Designing a small binder for bacterial dihydrofolate reductase

A lysine on a surface loop of bacterial dihydrofolate reductase offers a binder both a positive charge and a long, greasy stem to lean against. Nearby lie a patch of hydrophobic side chains and a pair of arginines. Our binder is a 69-residue helical protein aimed at this site. All structures and outcomes here come from computer prediction, and none has been measured.

Target sequence: MTLSLIVAVSKNGFIGKDGSLPWQISEDLKRFRKITSNSVVIMGKNTFLSIGKPLPNRENIVVSTTLKSADGCKVDRSLEEAINSSKENFPNKDIFLIGGYAIYKNGEIFADTLYLTKVDIEVEGDVRLPDFDWESWKEMEREDFFDEGSGINCALIKYAKSP

Starting binder: DVYSYFSPEQIEEAQEVFQKVIPIKDEDQAFRRFLFFVTNLLDDDDIDGDEVKKMARELFDLFKEQYNQ

Predicted complex (target, then binder):
Amino acid sequence: MTLSLIVAVSKNGFIGKDGSLPWQISEDLKRFRKITSNSVVIMGKNTFLSIGKPLPNRENIVVSTTLKSADGCKVDRSLEEAINSSKENFPNKDIFLIGGYAIYKNGEIFADTLYLTKVDIEVEGDVRLPDFDWESWKEMEREDFFDEGSGINCALIKYAKSP
Amino acid sequence: DVYSYFSPEQIEEAQEVFQKVIPIKDEDQAFRRFLFFVTNLLDDDDIDGDEVKKMARELFDLFKEQYNQ
Repeated sequence: MTLSLIVAVSKNGFIGKDGSLPWQISEDLKRFRKITSNSVVIMGKNTFLSIGKPLPNRENIVVSTTLKSADGCKVDRSLEEAINSSKENFPNKDIFLIGGYAIYKNGEIFADTLYLTKVDIEVEGDVRLPDFDWESWKEMEREDFFDEGSGINCALIKYAKSP
Repeated sequence: DVYSYFSPEQIEEAQEVFQKVIPIKDEDQAFRRFLFFVTNLLDDDDIDGDEVKKMARELFDLFKEQYNQ
């Protein structure tokens, strides 16, 4: 069981615009689905509202102090509560923090793994990737890929946290 | 025949997401959210990303045509 961040970032540091990804990179979306399937996914309220429904084939947890309920999801009041309940209720499943900014920023200290897709395009965005403690992350694996539909080169990098 | 790739339950879920994204004025933004969800609906890793995007576009346009009726 691992606790991971999973996030895609533009060449110029953006992860979102107007509540969604500012690109259409189907090969990255497929990798996201494959990596997170049959796992626990933890997200903030705005990420949940942007997606619109729970992601199928995953245990969906929304962190919010303002939502009372979300169909198909568990609602926890803090990120630490969501992580602890996931470990207790699903001890054999990996856990992924899937956004947004606050979830990534507050979740870095808890995570042992980071899946980062570097998208080789500059975009207009309104949400940046948090300034992670990059000295604590060691690159373990790297897959370069090309998305034919968008014509964009990407790199999916798996980092492990250094002790 | 885009419906051949999806179960009736998957179509219903995609329609619900469509209803949530259709108010977005920027259609490219609406489609990006829809594509994210549809990609996660499919459980066949052998479908390449371009095919998924084509399927999502066809489904989105069909729902949009129905919505405008």

The binder's second helix supplies most of the starting contacts, flanked by its first helix, a loop and its third helix. Both chains have an Arg33 and a Lys53, so watch whose is whose. Every change is made to the binder, always on the best design so far.

1. Do Asn40 to Asp, Asp44 to Gln, Asp45 to Glu and Asp48 to Asn make a better or a worse binder? A far worse one, the prediction says, with no reliable docking. At the start, Asn40 on the second helix lies against the target's Phe32 and Leu55 and hydrogen-bonds to its Arg58, while Asp45 in the loop forms a salt bridge with its Arg33. A charge beside those hydrophobic residues may be costly, but four changes share the blame.

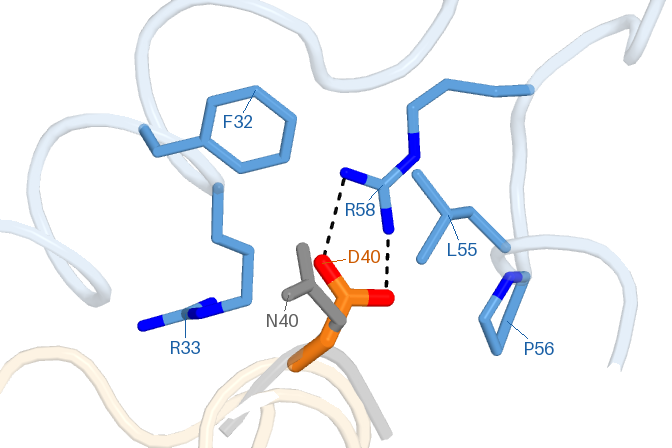
Asn40 to Asp near the target's Phe32, Leu55 and Arg58, with the old side chain gray, the new one orange and target residues blue. The close-ups each come from a single predicted structure, whose polar contacts are dashed; a bond that most other predictions lack is treated as absent in the text.

2. Is binding impaired by Gln29 to Val with Asn40 to Gln? No, it is predicted to be about the same. Valine gives up a hydrogen bond to the backbone of the target's Asp18. The longer Gln40 keeps a bond to the target's Arg58 and also reaches its Arg33 and Pro56. Loss and gain may cancel, and the starting design stays.

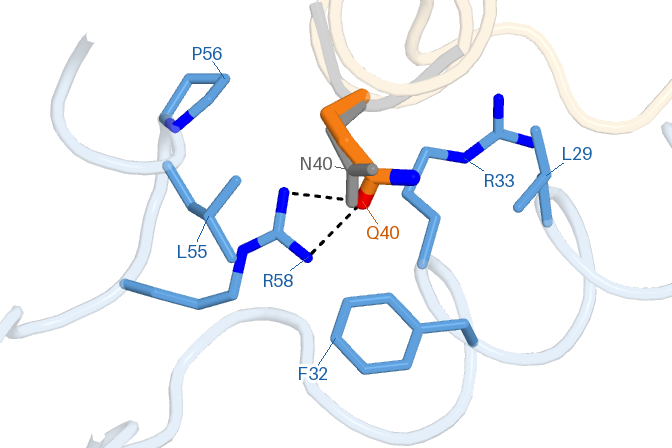
Asn40 to Gln among the target's Phe32, Arg33, Pro56 and Arg58.

3. Does the candidate with Phe31 to Ala and Lys53 to Pro retain less affinity? Yes, much less is expected, and it finds no dependable pose. Both original side chains rest against the target's Gln24. Alanine removes an aromatic ring from the second helix, and proline could distort the third, so the fold itself may suffer.

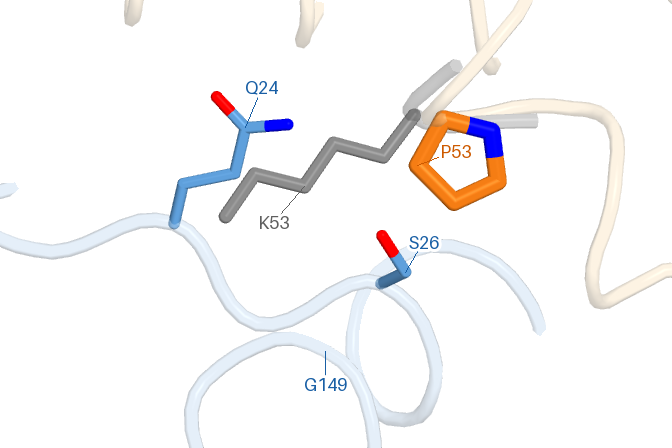
The binder's Lys53 to Pro near the target's Gln24, Ser26 and Gly149.

4. With Glu16 to Gln and Asn40 to Arg, would you call the binder stronger or weaker? Far weaker by prediction, with no trustworthy placement. Neutralizing Glu16 on the first helix removes the charge that pairs with the target's Lys53, and Arg40 would bring a positive charge up to the target's Arg58. Either could hurt.

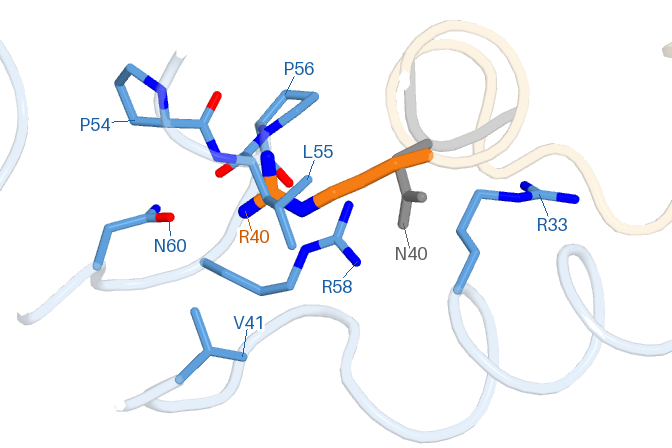
Asn40 to Arg, laid onto the earlier design's pose, near the target's Arg33, Leu55 and Arg58.

5. Do Arg33 to Thr and Asp48 to Glu give a better or a worse binder? The computed result is far worse. The binder's Arg33 reaches from the second helix to the target's Ser20, Ser50 and Asp18 backbone, whereas the short threonine meets only Ile51. In the loop, Glu48 also sits close to the target's Glu27, where the two negative charges probably repel.

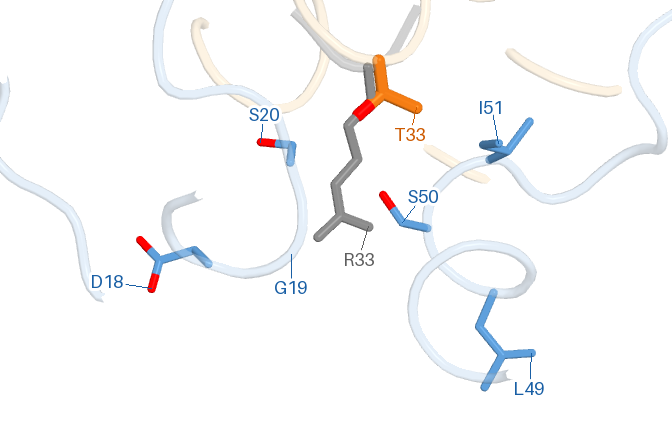
The binder's Arg33 to Thr near the target's Asp18, Ser20, Ser50 and Ile51.

6. Is binding impaired by Arg33 to His with Leu41 to Phe? Yes, severely in the prediction, which cannot settle on a complex. Histidine lacks arginine's reach and may miss the target's Asp18. Leu41 only grazes the target's Pro56, so the contacts say little about the larger ring's role.

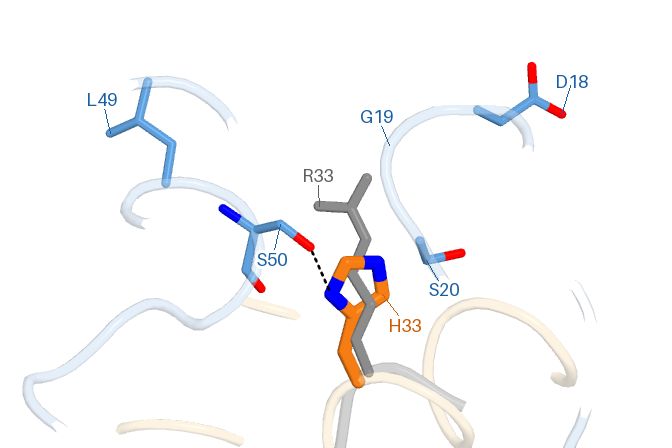
The binder's Arg33 to His beside the target's Asp18, Ser20 and Ser50.

7. Does a candidate with Arg32 to Phe, Arg33 to Gln, Thr39 to Ile and Ile47 to Asp retain less affinity? Yes, it is predicted to hold far less. Phe32 and Gln33 still touch the target, but the arginines' hydrogen bonds to its Leu21 and Asp18 backbone are gone. Ile39 adds contact with the target's Ser26, and Asp47 keeps a backbone bond to its Lys30. Extra packing seems a poor substitute for those lost bonds.

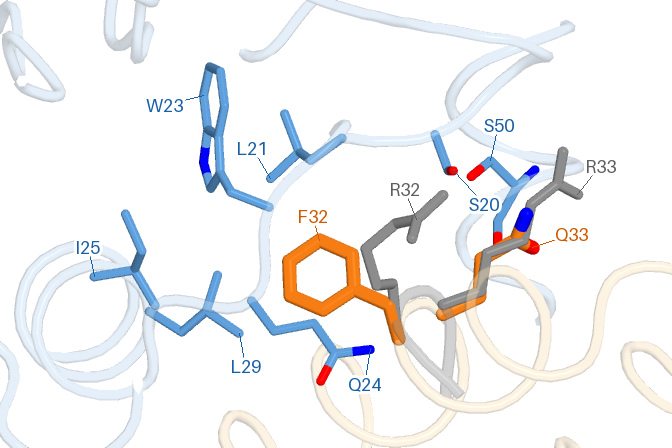
The binder's Arg32 to Phe and Arg33 to Gln near the target's Ser20, Leu21 and Trp23.

8. Would Arg32 to Tyr, Arg33 to Gln, Thr39 to Tyr and Asp45 to Tyr make the binder stronger or weaker? Much weaker, as modelled, and no convincing pose emerges. Both arginines go again, along with the acid that pairs with the target's Arg33. Three bulky rings may also crowd the interface.

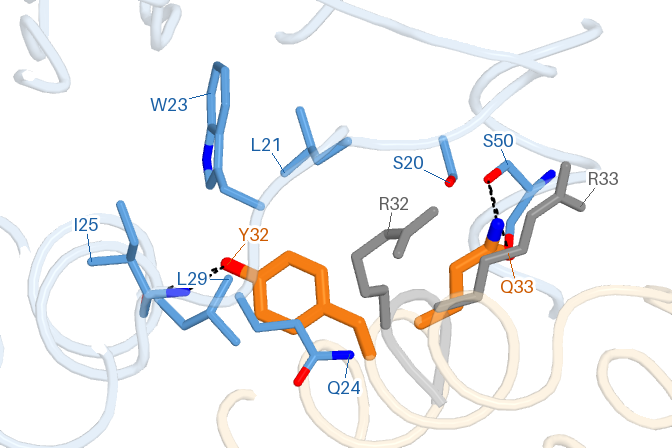
The binder's Arg32 to Tyr and Arg33 to Gln near the target's Ser20, Leu21 and Gln24.

9. Is the binder better or worse with Leu41 to Ala and Asp44 to Leu? It is predicted to be worse. Both positions skim the target before and after, so their own contacts hardly explain it. The binder's Thr39 does lose its backbone bond to the target's Arg33, hinting at a shift where the second helix ends.

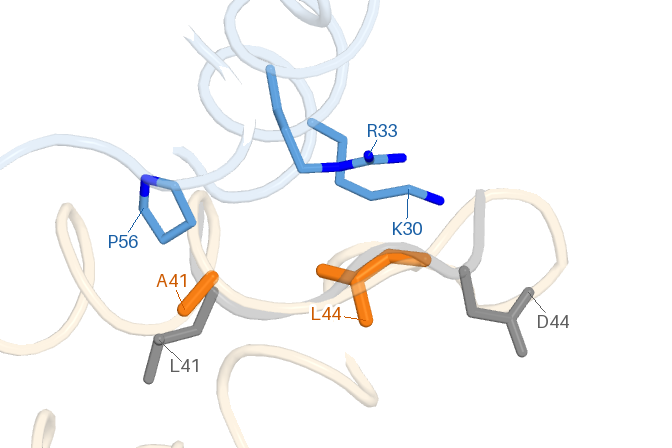
Asp44 to Leu and Leu41 to Ala near the target's Lys30, Arg33 and Pro56.

10. Is binding impaired by Glu13 to Asp, Asn40 to Leu, Asp44 to Gln and Gly49 to Lys? Yes, heavily by prediction, leaving no credible docking. Leucine's side chain cannot hydrogen-bond to the target's Arg58. Gly49, on the third helix, lies close enough to bond through its backbone to the target's Ser26 and Glu27, so a lysine may not fit.

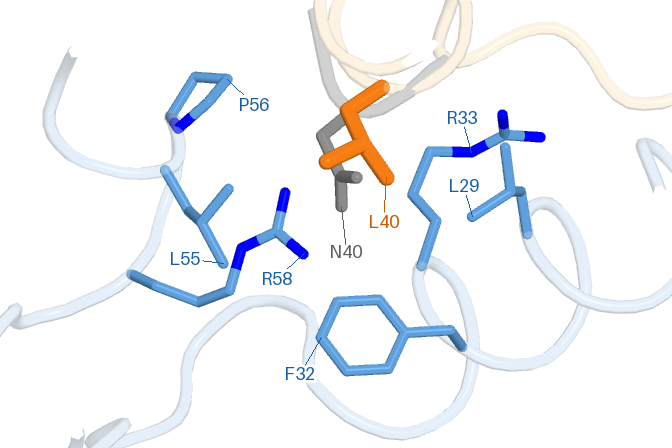
Asn40 to Leu near the target's Phe32, Leu55 and Arg58.

11. Does the candidate with Asn40 to Gln and Asp50 to Lys retain less affinity? No, it is expected to hold more, and becomes the best design so far. Gln40 again spans the target's Phe32, Arg33, Leu55 and Pro56 while bonding to Arg58, and the binder's Phe36 gains contact with Leu55. Lys50 removes a third-helix acid that sat near the target's Asp147 and Glu148. Relief of that repulsion plausibly helps, though neither change is tested alone.

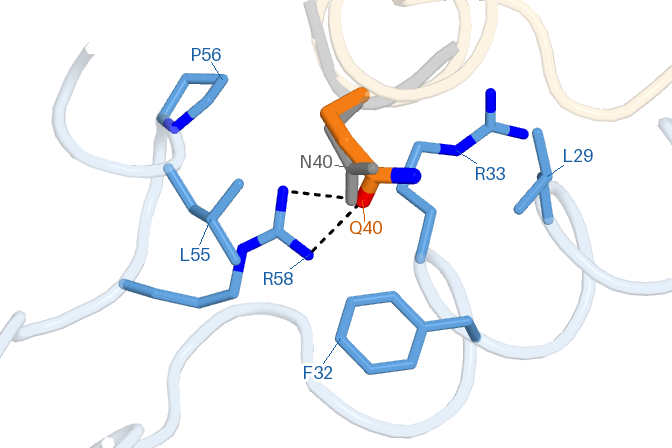
Asn40 to Gln with the target's Phe32, Leu55, Pro56 and Arg58.

12. Would Leu42 to Phe and Asp45 to Arg leave the binder stronger or weaker? Weaker, the prediction says. Phe42 makes a backbone bond to the target's Arg33, but Arg45 loses the salt bridge to that residue and only brushes it. Setting one positive charge beside another is the likelier problem.

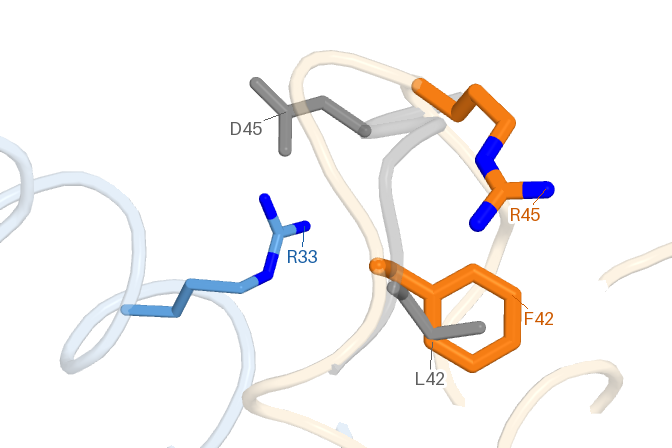
Asp45 to Arg and Leu42 to Phe beside the target's Arg33.

13. Do Asp44 to Asn and Asp45 to Ala make a better or a worse binder? A worse one, as computed. Position 44 had little contact to lose, while alanine at 45 cannot pair with the target's Arg33. No positive charge is added this time, which suggests that the salt bridge itself is valuable.

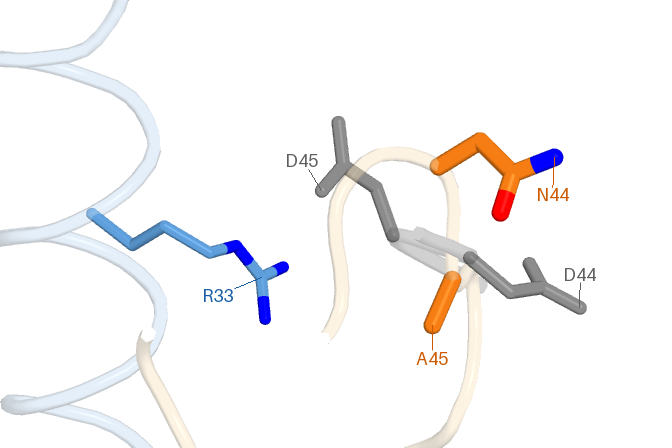
Asp45 to Ala and Asp44 to Asn beside the target's Arg33.

14. Is binding impaired by Glu13 to Asp with Lys53 to Asn? Not at all: it is predicted to improve, and both changes carry forward. On the first helix, the shorter Asp13 forms a salt bridge with the target's Lys53, which Glu13 only leaned against. The binder's Asn53 lets go of the target's Gln24, so that contact appears dispensable and is unlikely to explain candidate 3.

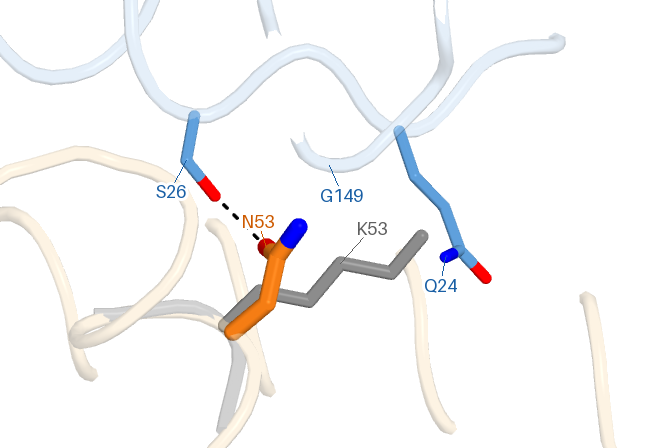
The binder's Lys53 to Asn near the target's Gln24, Ser26 and Gly149.

15. Does a candidate with Val17 to Trp and Thr39 to Trp retain less affinity? Yes, far less in the model. The rings add hydrogen bonds, Trp17 to the target's Ile51 backbone and Trp39 to its Ser26. But Asp13 loses its salt bridge, and the binder's Arg33 trades the target's Asp18 for other backbone partners. The bulk seems to push the binder out of position.

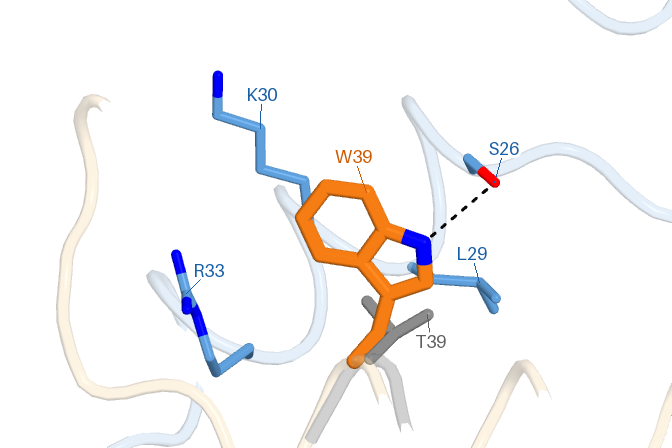
Thr39 to Trp against the target's Ser26, Leu29 and Lys30.

16. With Asp45 to Leu and Ile47 to Arg, is the binder stronger or weaker? It is predicted to be far weaker. Leu45 lies against the target's Arg33 and Lys34 without balancing their charge. Arg47 keeps the backbone bond to the target's Lys30, but adds a positive charge near an already positive helix, which probably compounds the loss.

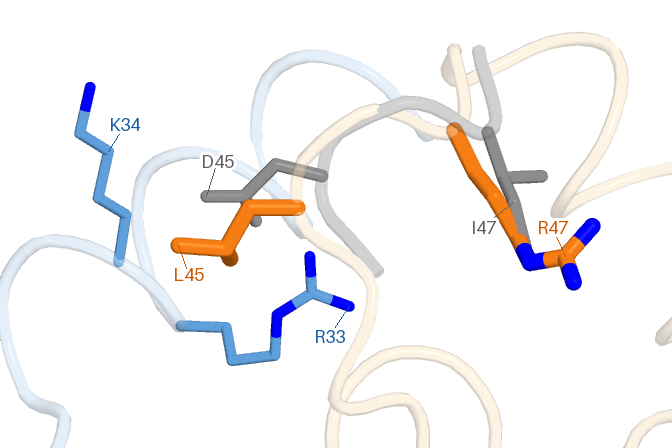
Asp45 to Leu and Ile47 to Arg near the target's Arg33 and Lys34.

17. Do Arg32 to Asp, Leu35 to Tyr, Leu41 to Ala and Asp45 to Leu give a better or a worse binder? Far worse is the forecast. Asp32 bonds to the target's Gln24 but loses its Leu21 and Trp23, and the salt bridge at 45 disappears again. Tyr35 adds a bond to the target's Ser26 backbone, yet the binder's Phe36, Thr39 and Gln40 all shed contacts, suggesting a looser fit.

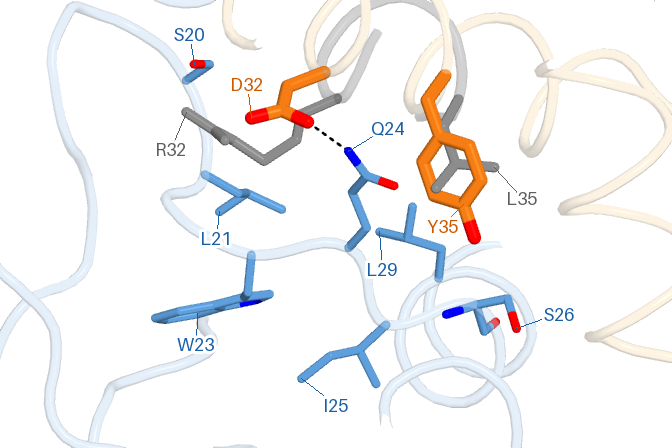
Arg32 to Asp and Leu35 to Tyr near the target's Leu21, Trp23, Gln24 and Ser26.

18. Is binding impaired by Leu42 to Gln, Lys50 to Leu, Val52 to Leu and Asn53 to Leu? No, the prediction has it enhanced, and all four are kept. Three third-helix positions that had only brushed the target now settle against it: Leu50 on Glu148, Leu52 on Lys30 and Leu53 on Gly149. Gln42 preserves a backbone bond to the target's Arg33, and Asp45 gains one to its Lys30. The leucines plausibly tighten this edge, though the credit cannot be divided.

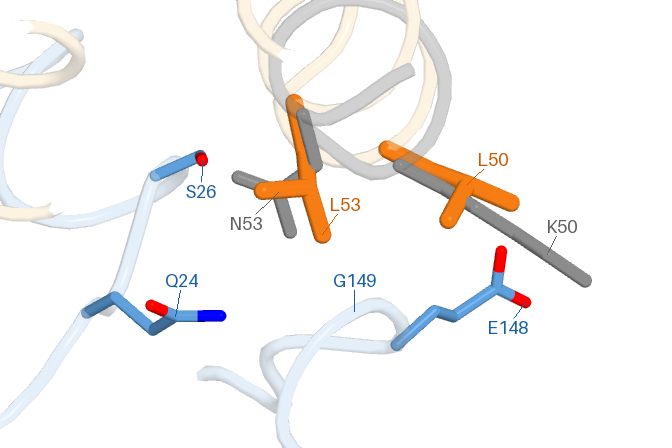
Asn53 to Leu and Lys50 to Leu near the target's Glu148 and Gly149.

Candidate 18 is the best design overall, with a confidently modelled interface and far better predicted binding than the start. It carries Asp13, Gln40, Gln42, Leu50, Leu52 and Leu53.

Final binder: DVYSYFSPEQIEDAQEVFQKVIPIKDEDQAFRRFLFFVTQLQDDDDIDGLELLKMARELFDLFKEQYNQ

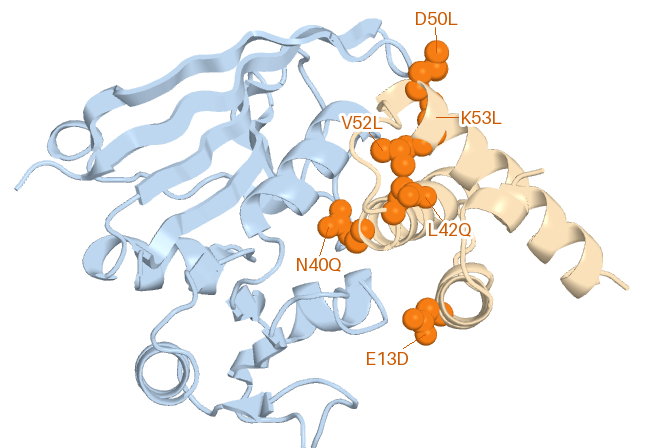
The whole final complex, with the target pale blue, the binder pale orange and side chains that differ from the start as orange spheres.

What does this target want? The predictions favor a second helix with arginines at 32 and 33, long enough to hydrogen-bond to the target's Leu21 and Asp18 backbone. The binder's Leu35 and Phe36 cover the hydrophobic patch around the target's Leu29, although Phe36 was never varied. Position 40 seems to suit a neutral amide that can bond to the target's Arg58, with glutamine in the best design.

Around that core, the predictions favor acids facing the target's positive charges: Asp13 and Glu16 at its Lys53, and Asp45 at its Arg33. On the third helix they favor leucines at 50, 52 and 53, with Gly49 left small. They discourage bulky rings at 17 and 39, positive charges at 40, 45 and 47, and an acid at 50. Since the changes always came in groups, each preference is an inference, best supported where several candidates agree, as at binder positions 32, 33 and 45.